This site on an archaeal pyruvate synthase posed a mixed chemical problem: a binder had to cover hydrophobic side chains, satisfy the exposed backbone of glycine-rich loops, and accommodate both lysines and glutamates.

Target sequence: MHMEICWHGRGGQGVVTANEILAETAIAAGMYVKAFPEFGPERMGAPIRGFTRIADTPIRVHSQVYEPDVVIIMDGTLVGKVDVTRGIKKDSVILANYTGTPKELQDALMTDVQCHTLDANRIAIDEIGKPMVNTVMLGALIKCVDIVPYDQLEDQITNKFTGKLSDKVIVKNLSALKRGYKEVQ

The starting design was a 63-residue helical minibinder: GEEDELEALMAMFIADEYLAIAKAYWEEKGKISKEELEELIEEVRKSPKMVELAEELFQRMKQ

Co-folded model of the target and the binder:
Amino acid sequence: MHMEICWHGRGGQGVVTANEILAETAIAAGMYVKAFPEFGPERMGAPIRGFTRIADTPIRVHSQVYEPDVVIIMDGTLVGKVDVTRGIKKDSVILANYTGTPKELQDALMTDVQCHTLDANRIAIDEIGKPMVNTVMLGALIKCVDIVPYDQLEDQITNKFTGKLSDKVIVKNLSALKRGYKEVQ
Amino acid sequence: GEEDELEALMAMFIADEYLAIAKAYWEEKGKISKEELEELIEEVRKSPKMVELAEELFQRMKQ
Repeated sequence: MHMEICWHGRGGQGVVTANEILAETAIAAGMYVKAFPEFGPERMGAPIRGFTRIADTPIRVHSQVYEPDVVIIMDGTLVGKVDVTRGIKKDSVILANYTGTPKELQDALMTDVQCHTLDANRIAIDEIGKPMVNTVMLGALIKCVDIVPYDQLEDQITNKFTGKLSDKVIVKNLSALKRGYKEVQ
Repeated sequence: GEEDELEALMAMFIADEYLAIAKAYWEEKGKISKEELEELIEEVRKSPKMVELAEELFQRMKQ
């Protein structure tokens, strides 16, 4: 198995944290992973990209992801602002925090590539109290793409936050993860 | 309270961004060992001053 993921988000939205949680989960599942951000602006709110490579064998490629298998759009306002479809392949999958349907996203991106959507802002506000969408998007991701087991992702999120956040806030993040998994279209 | 914890979660997101960029600069031109870098990152992640320390490490690696 070899998979390349390109993340699109904005600074401060937890793109890097989500990428690292996924990477650590895949490493724990016995895979080889490279996870890194694009060099980019350091200010909050600016567009940023993240890259993940996951494989069954050691990874020797260190460049940015140019032909992603999976594109994750963490912020729907990037649709039409950034070319999120650059380098996608016919068998690529696009997952977006987007209030429209998968068909509406396809139309907005002018593509027939498989799309998945959910209103991750709404889910995060409901479950966490703030639009902190990264765990919601992780849940949706592993529903749409077979990468890591759900239970291992829950464990990794718990491990990441234990000692830093109360059990109550961790449970809220795990509830957001579950809703992302269940509600993605 | 809970609002303080949500602020801590936001701080973690910001620190992770600085730490990831610091690691990228270290891979390009860093002079400390990988083991030393990982120890510094671990100390940042354990600190109540996580964002400040993450930014300092980023600036150190950028130079």

All structures and binding effects described here came from prediction rather than laboratory measurement. Each mutant was made from the best design so far, called the parent.

## Mutant 1

Glu3Lys + Leu9Met + Ala24Asp + Arg45Ala changed binder residues that touched, respectively, target Lys130, the Met132/Phe161/Leu165 patch, Phe39 and Glu20. It yielded a far looser predicted binder, with no reliable placement on the target. Losing the salt bridges from Glu3 and Arg45 may have contributed.

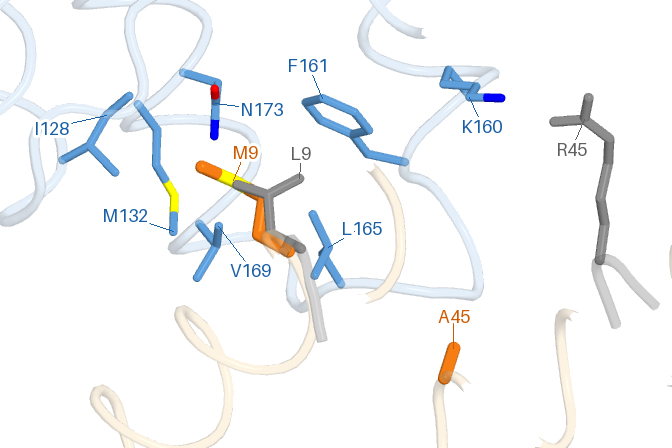
Leu9Met and Arg45Ala near target Met132, Lys160 and Phe161, with old side chains gray, new ones orange and target residues blue. Only one of the repeated predictions is pictured each time, with dashes for its possible hydrogen bonds; the discussion ignores those that don't recur across predictions.

## Mutant 2

Met10Asn + Met12Thr + Asp16Val + Phe58Glu replaced the methionines lying against target Met132 and Phe161, the aspartate bonded to target Thr17 and Lys160, and a noncontacting phenylalanine. When these were introduced, predicted binding weakened sharply. No dependable complex emerged, perhaps because hydrophobic and polar contacts were disrupted together.

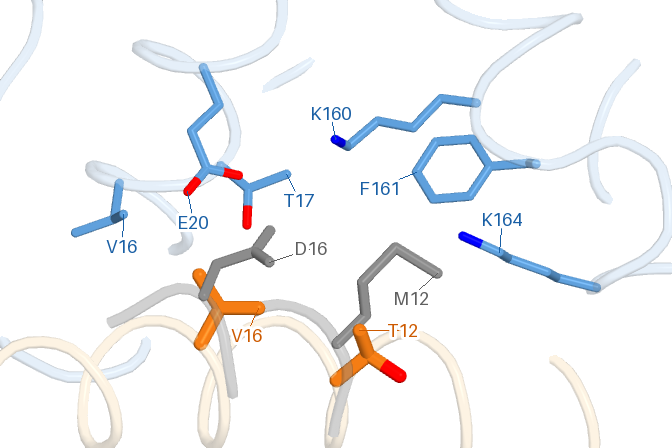
Asp16Val and Met12Thr near target Thr17, Lys160 and Phe161.

## Mutant 3

Glu3Trp + Glu5Lys + Leu6Lys + Phe58Met altered the binder's contacts with target Lys130 (from Glu3 and Leu6), Ser166 (from Glu5) and Met132 (from Leu6). The variant was expected to bind much more weakly than the parent. Its placement was uncertain, but the added lysines plausibly repelled this lysine-rich region.

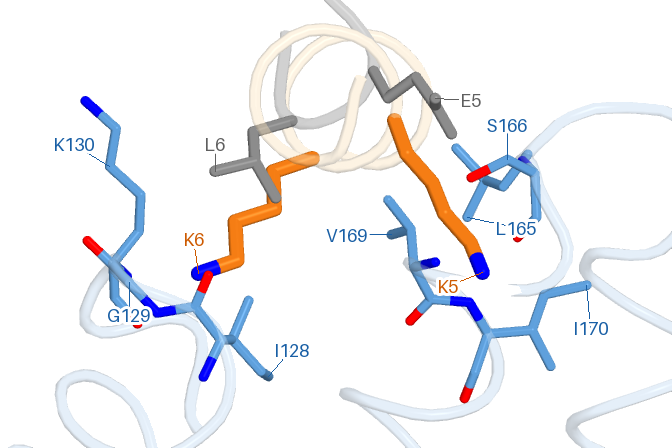
Leu6Lys and Glu5Lys, overlaid on the parent's pose, near target Lys130 and Ser166.

## Mutant 4

Ile21Arg, applied where the binder rested on target Phe39, yielded a tighter predicted binder and became the parent. The arginine hydrogen-bonded to the backbone of target Pro41, suggesting that a long polar side chain suited this loop better than a purely hydrophobic one.

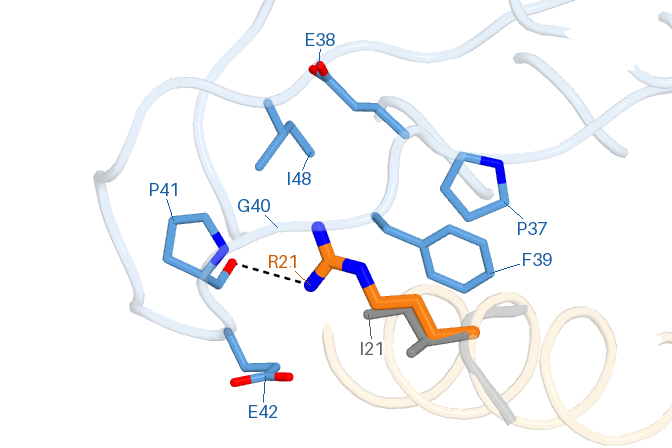
Ile21Arg beside target Phe39, Gly40 and Pro41.

## Mutant 5

Glu2Gln + Asp16Glu + Glu17Tyr + Tyr18Phe changed the acids paired with target Lys168, Lys172 and Lys160, the glutamate bonded to the target's Gly12 backbone, and a tyrosine without steady contacts. With these introduced, modelled binding fell steeply. Both new rings reached target Met44, but that packing apparently could not repay the lost salt bridges and hydrogen bonds.

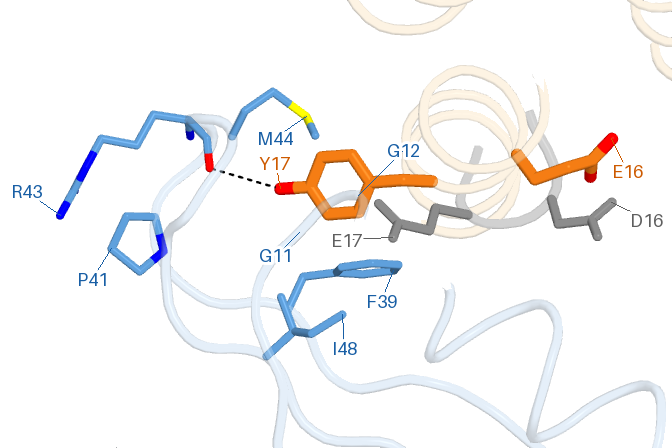
Glu17Tyr and Asp16Glu with target Gly11, Gly12, Phe39 and Met44.

## Mutant 6

Ile14Ser shortened a binder side chain that lay against target Met44. The variant was predicted to bind more weakly than the parent. Serine only grazed the methionine, so the isoleucine's hydrophobic contact had probably been useful.

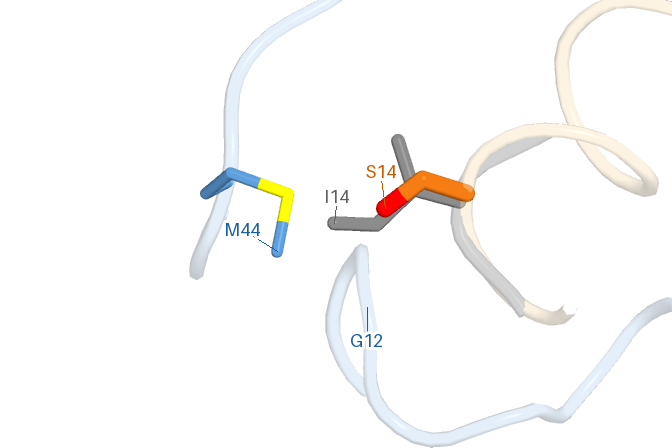
Ile14Ser beside target Gly12 and Met44.

## Mutant 7

Glu17Met replaced the glutamate that touched target Gly11 and Val16 and hydrogen-bonded to the Gly12 backbone. Alone, it yielded a much looser computed binder. Methionine kept only the Gly11 contact. Backbone NH groups in glycine-rich loops often cradle anions, which likely explained the preference for a carboxylate.

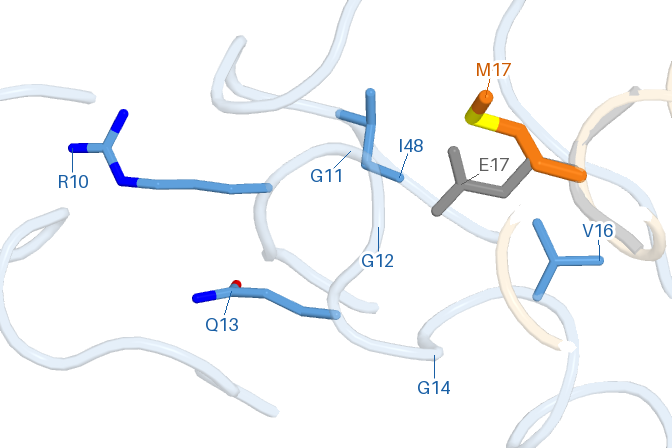
Glu17Met beside target Gly11, Gly12 and Val16.

## Mutant 8

When Ala20Met was introduced where the binder met target Pro37, predicted binding weakened greatly. Methionine kept that contact and added target Val16, Glu20, Ala35 and Phe36. The extra contacts did not explain the loss, though the space may have been too tight.

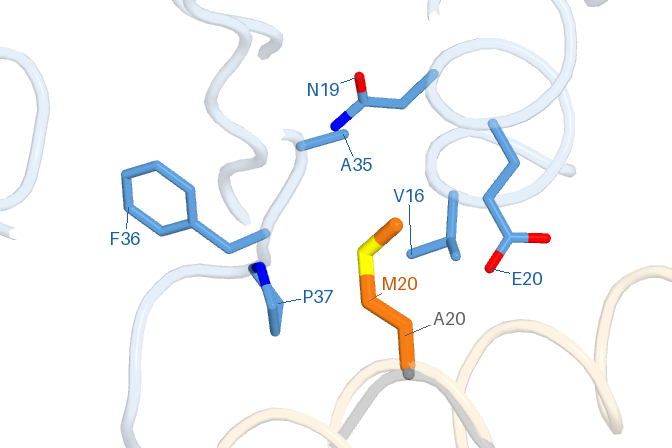
Ala20Met among target Val16, Glu20, Phe36 and Pro37.

## Mutant 9

Leu9Val + Glu17Phe + Tyr25Met + Arg45Lys changed residues touching target Phe161, Gly12, Phe39 and Glu20, respectively. The variant was expected to bind far more weakly than the parent. Those contacts all vanished, although the new ring reached target Met44 and Ile48. Given mutant 7, removing binder Glu17 was a likely contributor.

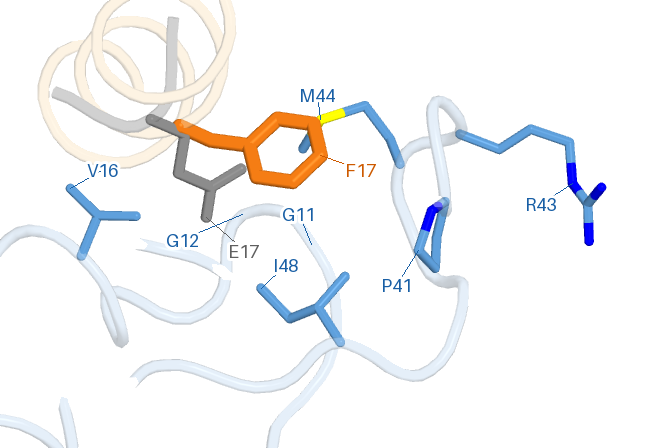
Glu17Phe near target Gly11, Met44 and Ile48.

## Mutant 10

Arg45Lys alone replaced the arginine that formed a salt bridge with target Glu20 and lay near target Lys160. It yielded a binder predicted to match the parent, which was retained. Lysine lost the bridge and stayed near Lys160, implying that this ion pair added little.

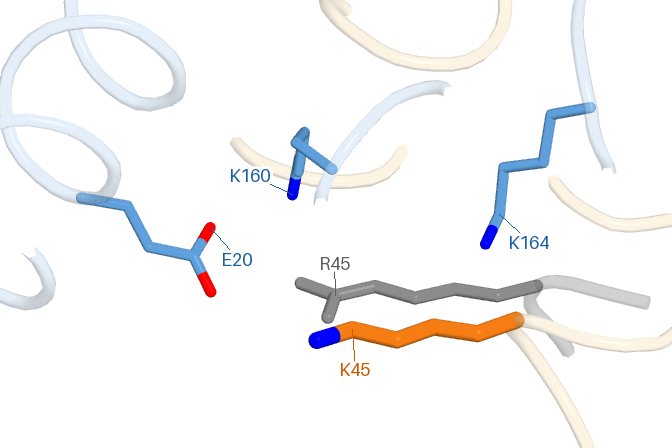
Arg45Lys near target Glu20, Lys160 and Lys164.

## Mutant 11

When Ala24Gln was introduced at a contact with target Phe39, predicted binding improved, and this mutant became the parent. Glutamine still touched Phe39, and it both leaned on target Pro37 and hydrogen-bonded to its backbone. Its amide probably helped by reaching a polar group that alanine could not satisfy.

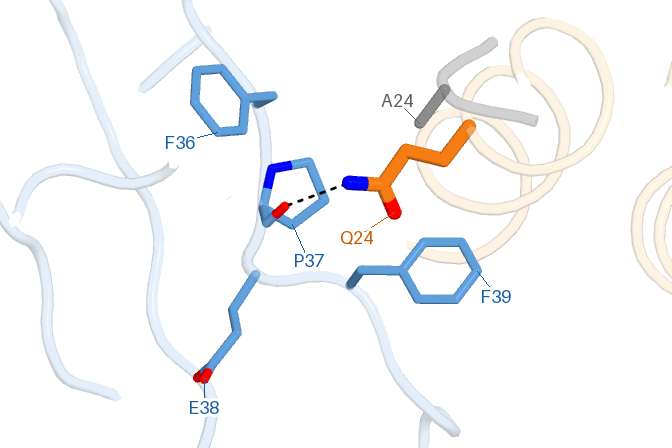
Ala24Gln beside target Pro37 and Phe39.

## Mutant 12

Leu9Gln + Met12Tyr + Asp16Asn + Arg21Ile changed the hydrophobic residues on target Phe161, the acid paired with target Lys160, and the arginine now bonded to the target backbone at Glu38 and Gly40. The variant showed much weaker computed binding than the parent. Binder Gln9 and Asn16 found new hydrogen bonds, but these seemingly could not offset a more polar patch and the loss of salt bridges and loop bonds.

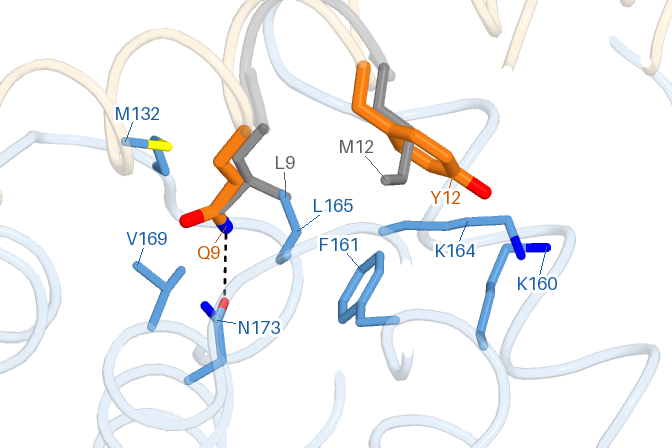
Leu9Gln and Met12Tyr near target Met132, Phe161 and Asn173.

## Mutant 13

Arg21Glu reversed the charge of the residue engaging target Glu38, Gly40 and Glu42. It yielded roughly equivalent predicted binding, so the parent stayed. Glutamate touched target Phe39 and formed a salt bridge with target Arg43. The loop apparently offered partners for either charge.

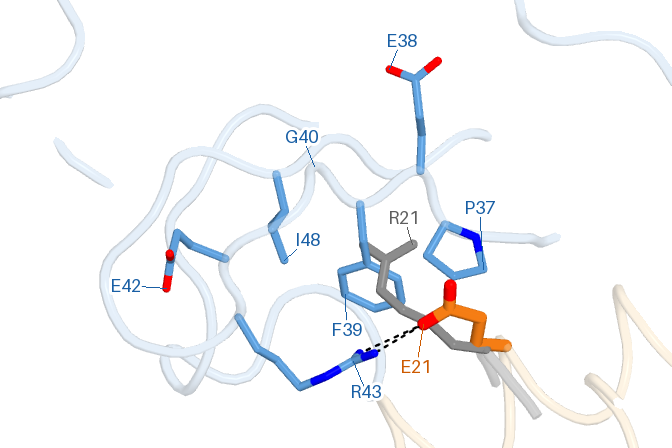
Arg21Glu near target Phe39, Glu42 and Arg43.

## Mutant 14

Leu6Phe + Ala8Val + Tyr18Lys + Ala20Val changed Leu6 and Ala20, which rested on target Lys130/Met132 and Pro37, and Ala8 and Tyr18, which brushed target Leu165 and Glu42. Once these were introduced, predicted binding dropped sharply. Binder Val8 settled against Leu165 and Val20 added target Val16, while Gln24 left target Phe39. Crowding at position 20 would fit mutant 8, but the cause was not isolated.

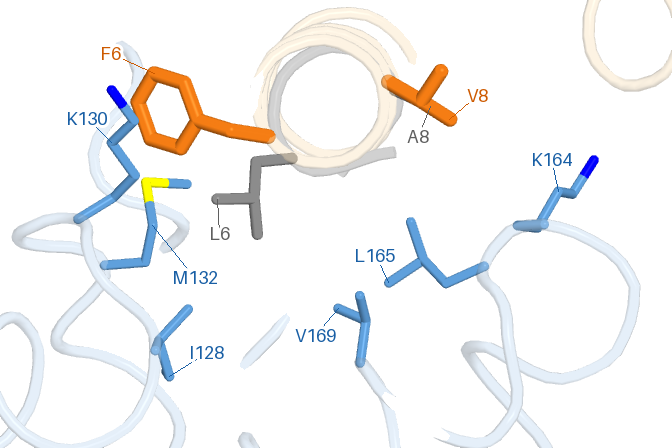
Leu6Phe and Ala8Val near target Lys130, Met132 and Leu165.

## Mutant 15

Ala8Leu + Phe13Tyr + Lys46Asn + Arg60Tyr changed the alanine skimming target Leu165, the ring seated among target Gly14, Thr17, Met132 and Asn134, and basic residues without steady contacts. The variant was predicted to bind more strongly than the parent and replaced it. Binder Leu8 packed against Leu165, Tyr13 added a hydrogen bond to Asn134, and Asn46 bonded to target Lys164, while Tyr60 stayed clear. Any of these new contacts could have helped.

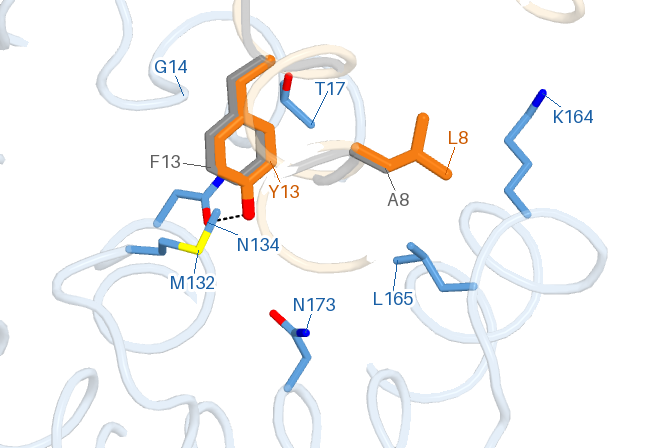
Phe13Tyr and Ala8Leu near target Met132, Asn134 and Leu165.

## Mutant 16

Glu2Ala + Leu6Phe + Glu17Gly + Arg45Met changed residues contacting target Lys168/Lys172, Lys130, Gly12 and Glu20, respectively. It yielded a far looser predicted binder that could not be positioned reliably. Losing binder Glu17 probably mattered again, and glycine may also have destabilized the helix.

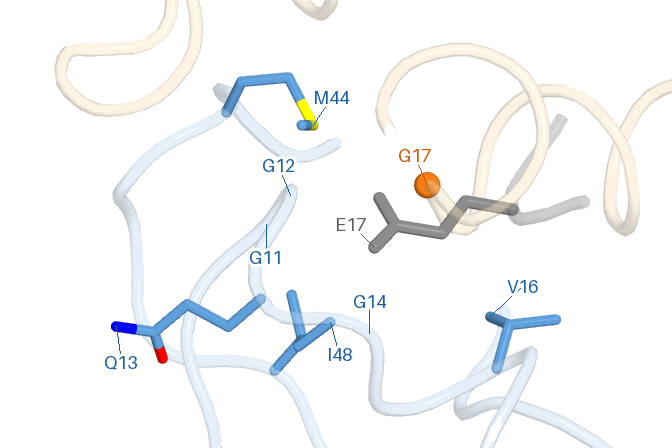
Glu17Gly beside target Gly11, Gly12 and Val16.

## The final design and the target's preferences

The best design was mutant 15, carrying Ala8Leu + Phe13Tyr + Ile21Arg + Ala24Gln + Lys46Asn + Arg60Tyr. It was predicted to bind far better than the start, with a confidently modelled interface.

Final sequence: GEEDELELLMAMYIADEYLARAKQYWEEKGKISKEELEELIEEVRNSPKMVELAEELFQYMKQ

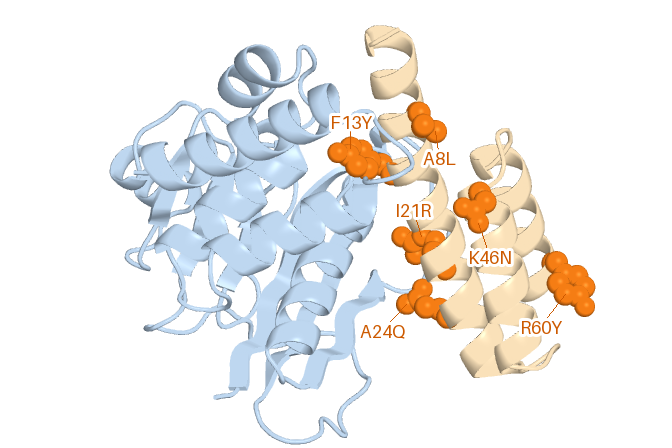
The final complex, with the target pale blue, the binder pale orange and side chains that differ from the start as orange spheres.

The predictions favored an interface carried by the binder's first helix, with polar side chains engaging the target's loops. Single mutations supported glutamate at binder position 17 for the target's Gly12 backbone, glutamine at 24 for its Pro37 backbone, and a long side chain of either charge at 21. They also favored hydrophobic isoleucine at 14 and small alanine at 20, while position 45 accepted arginine or lysine.

Combined mutations gave less certain support for hydrophobic binder residues at 8, 9, 10 and 12 over target Met132, Phe161 and Leu165. The same held for tyrosine at binder position 13, asparagine at 46, and acids at 2, 3, 5 and 16. The changes to avoid, by these predictions, were removing the carboxylate at 17, adding bulk at 20, making 14 small and polar and, more tentatively, placing positive charge near the binder's N-terminus.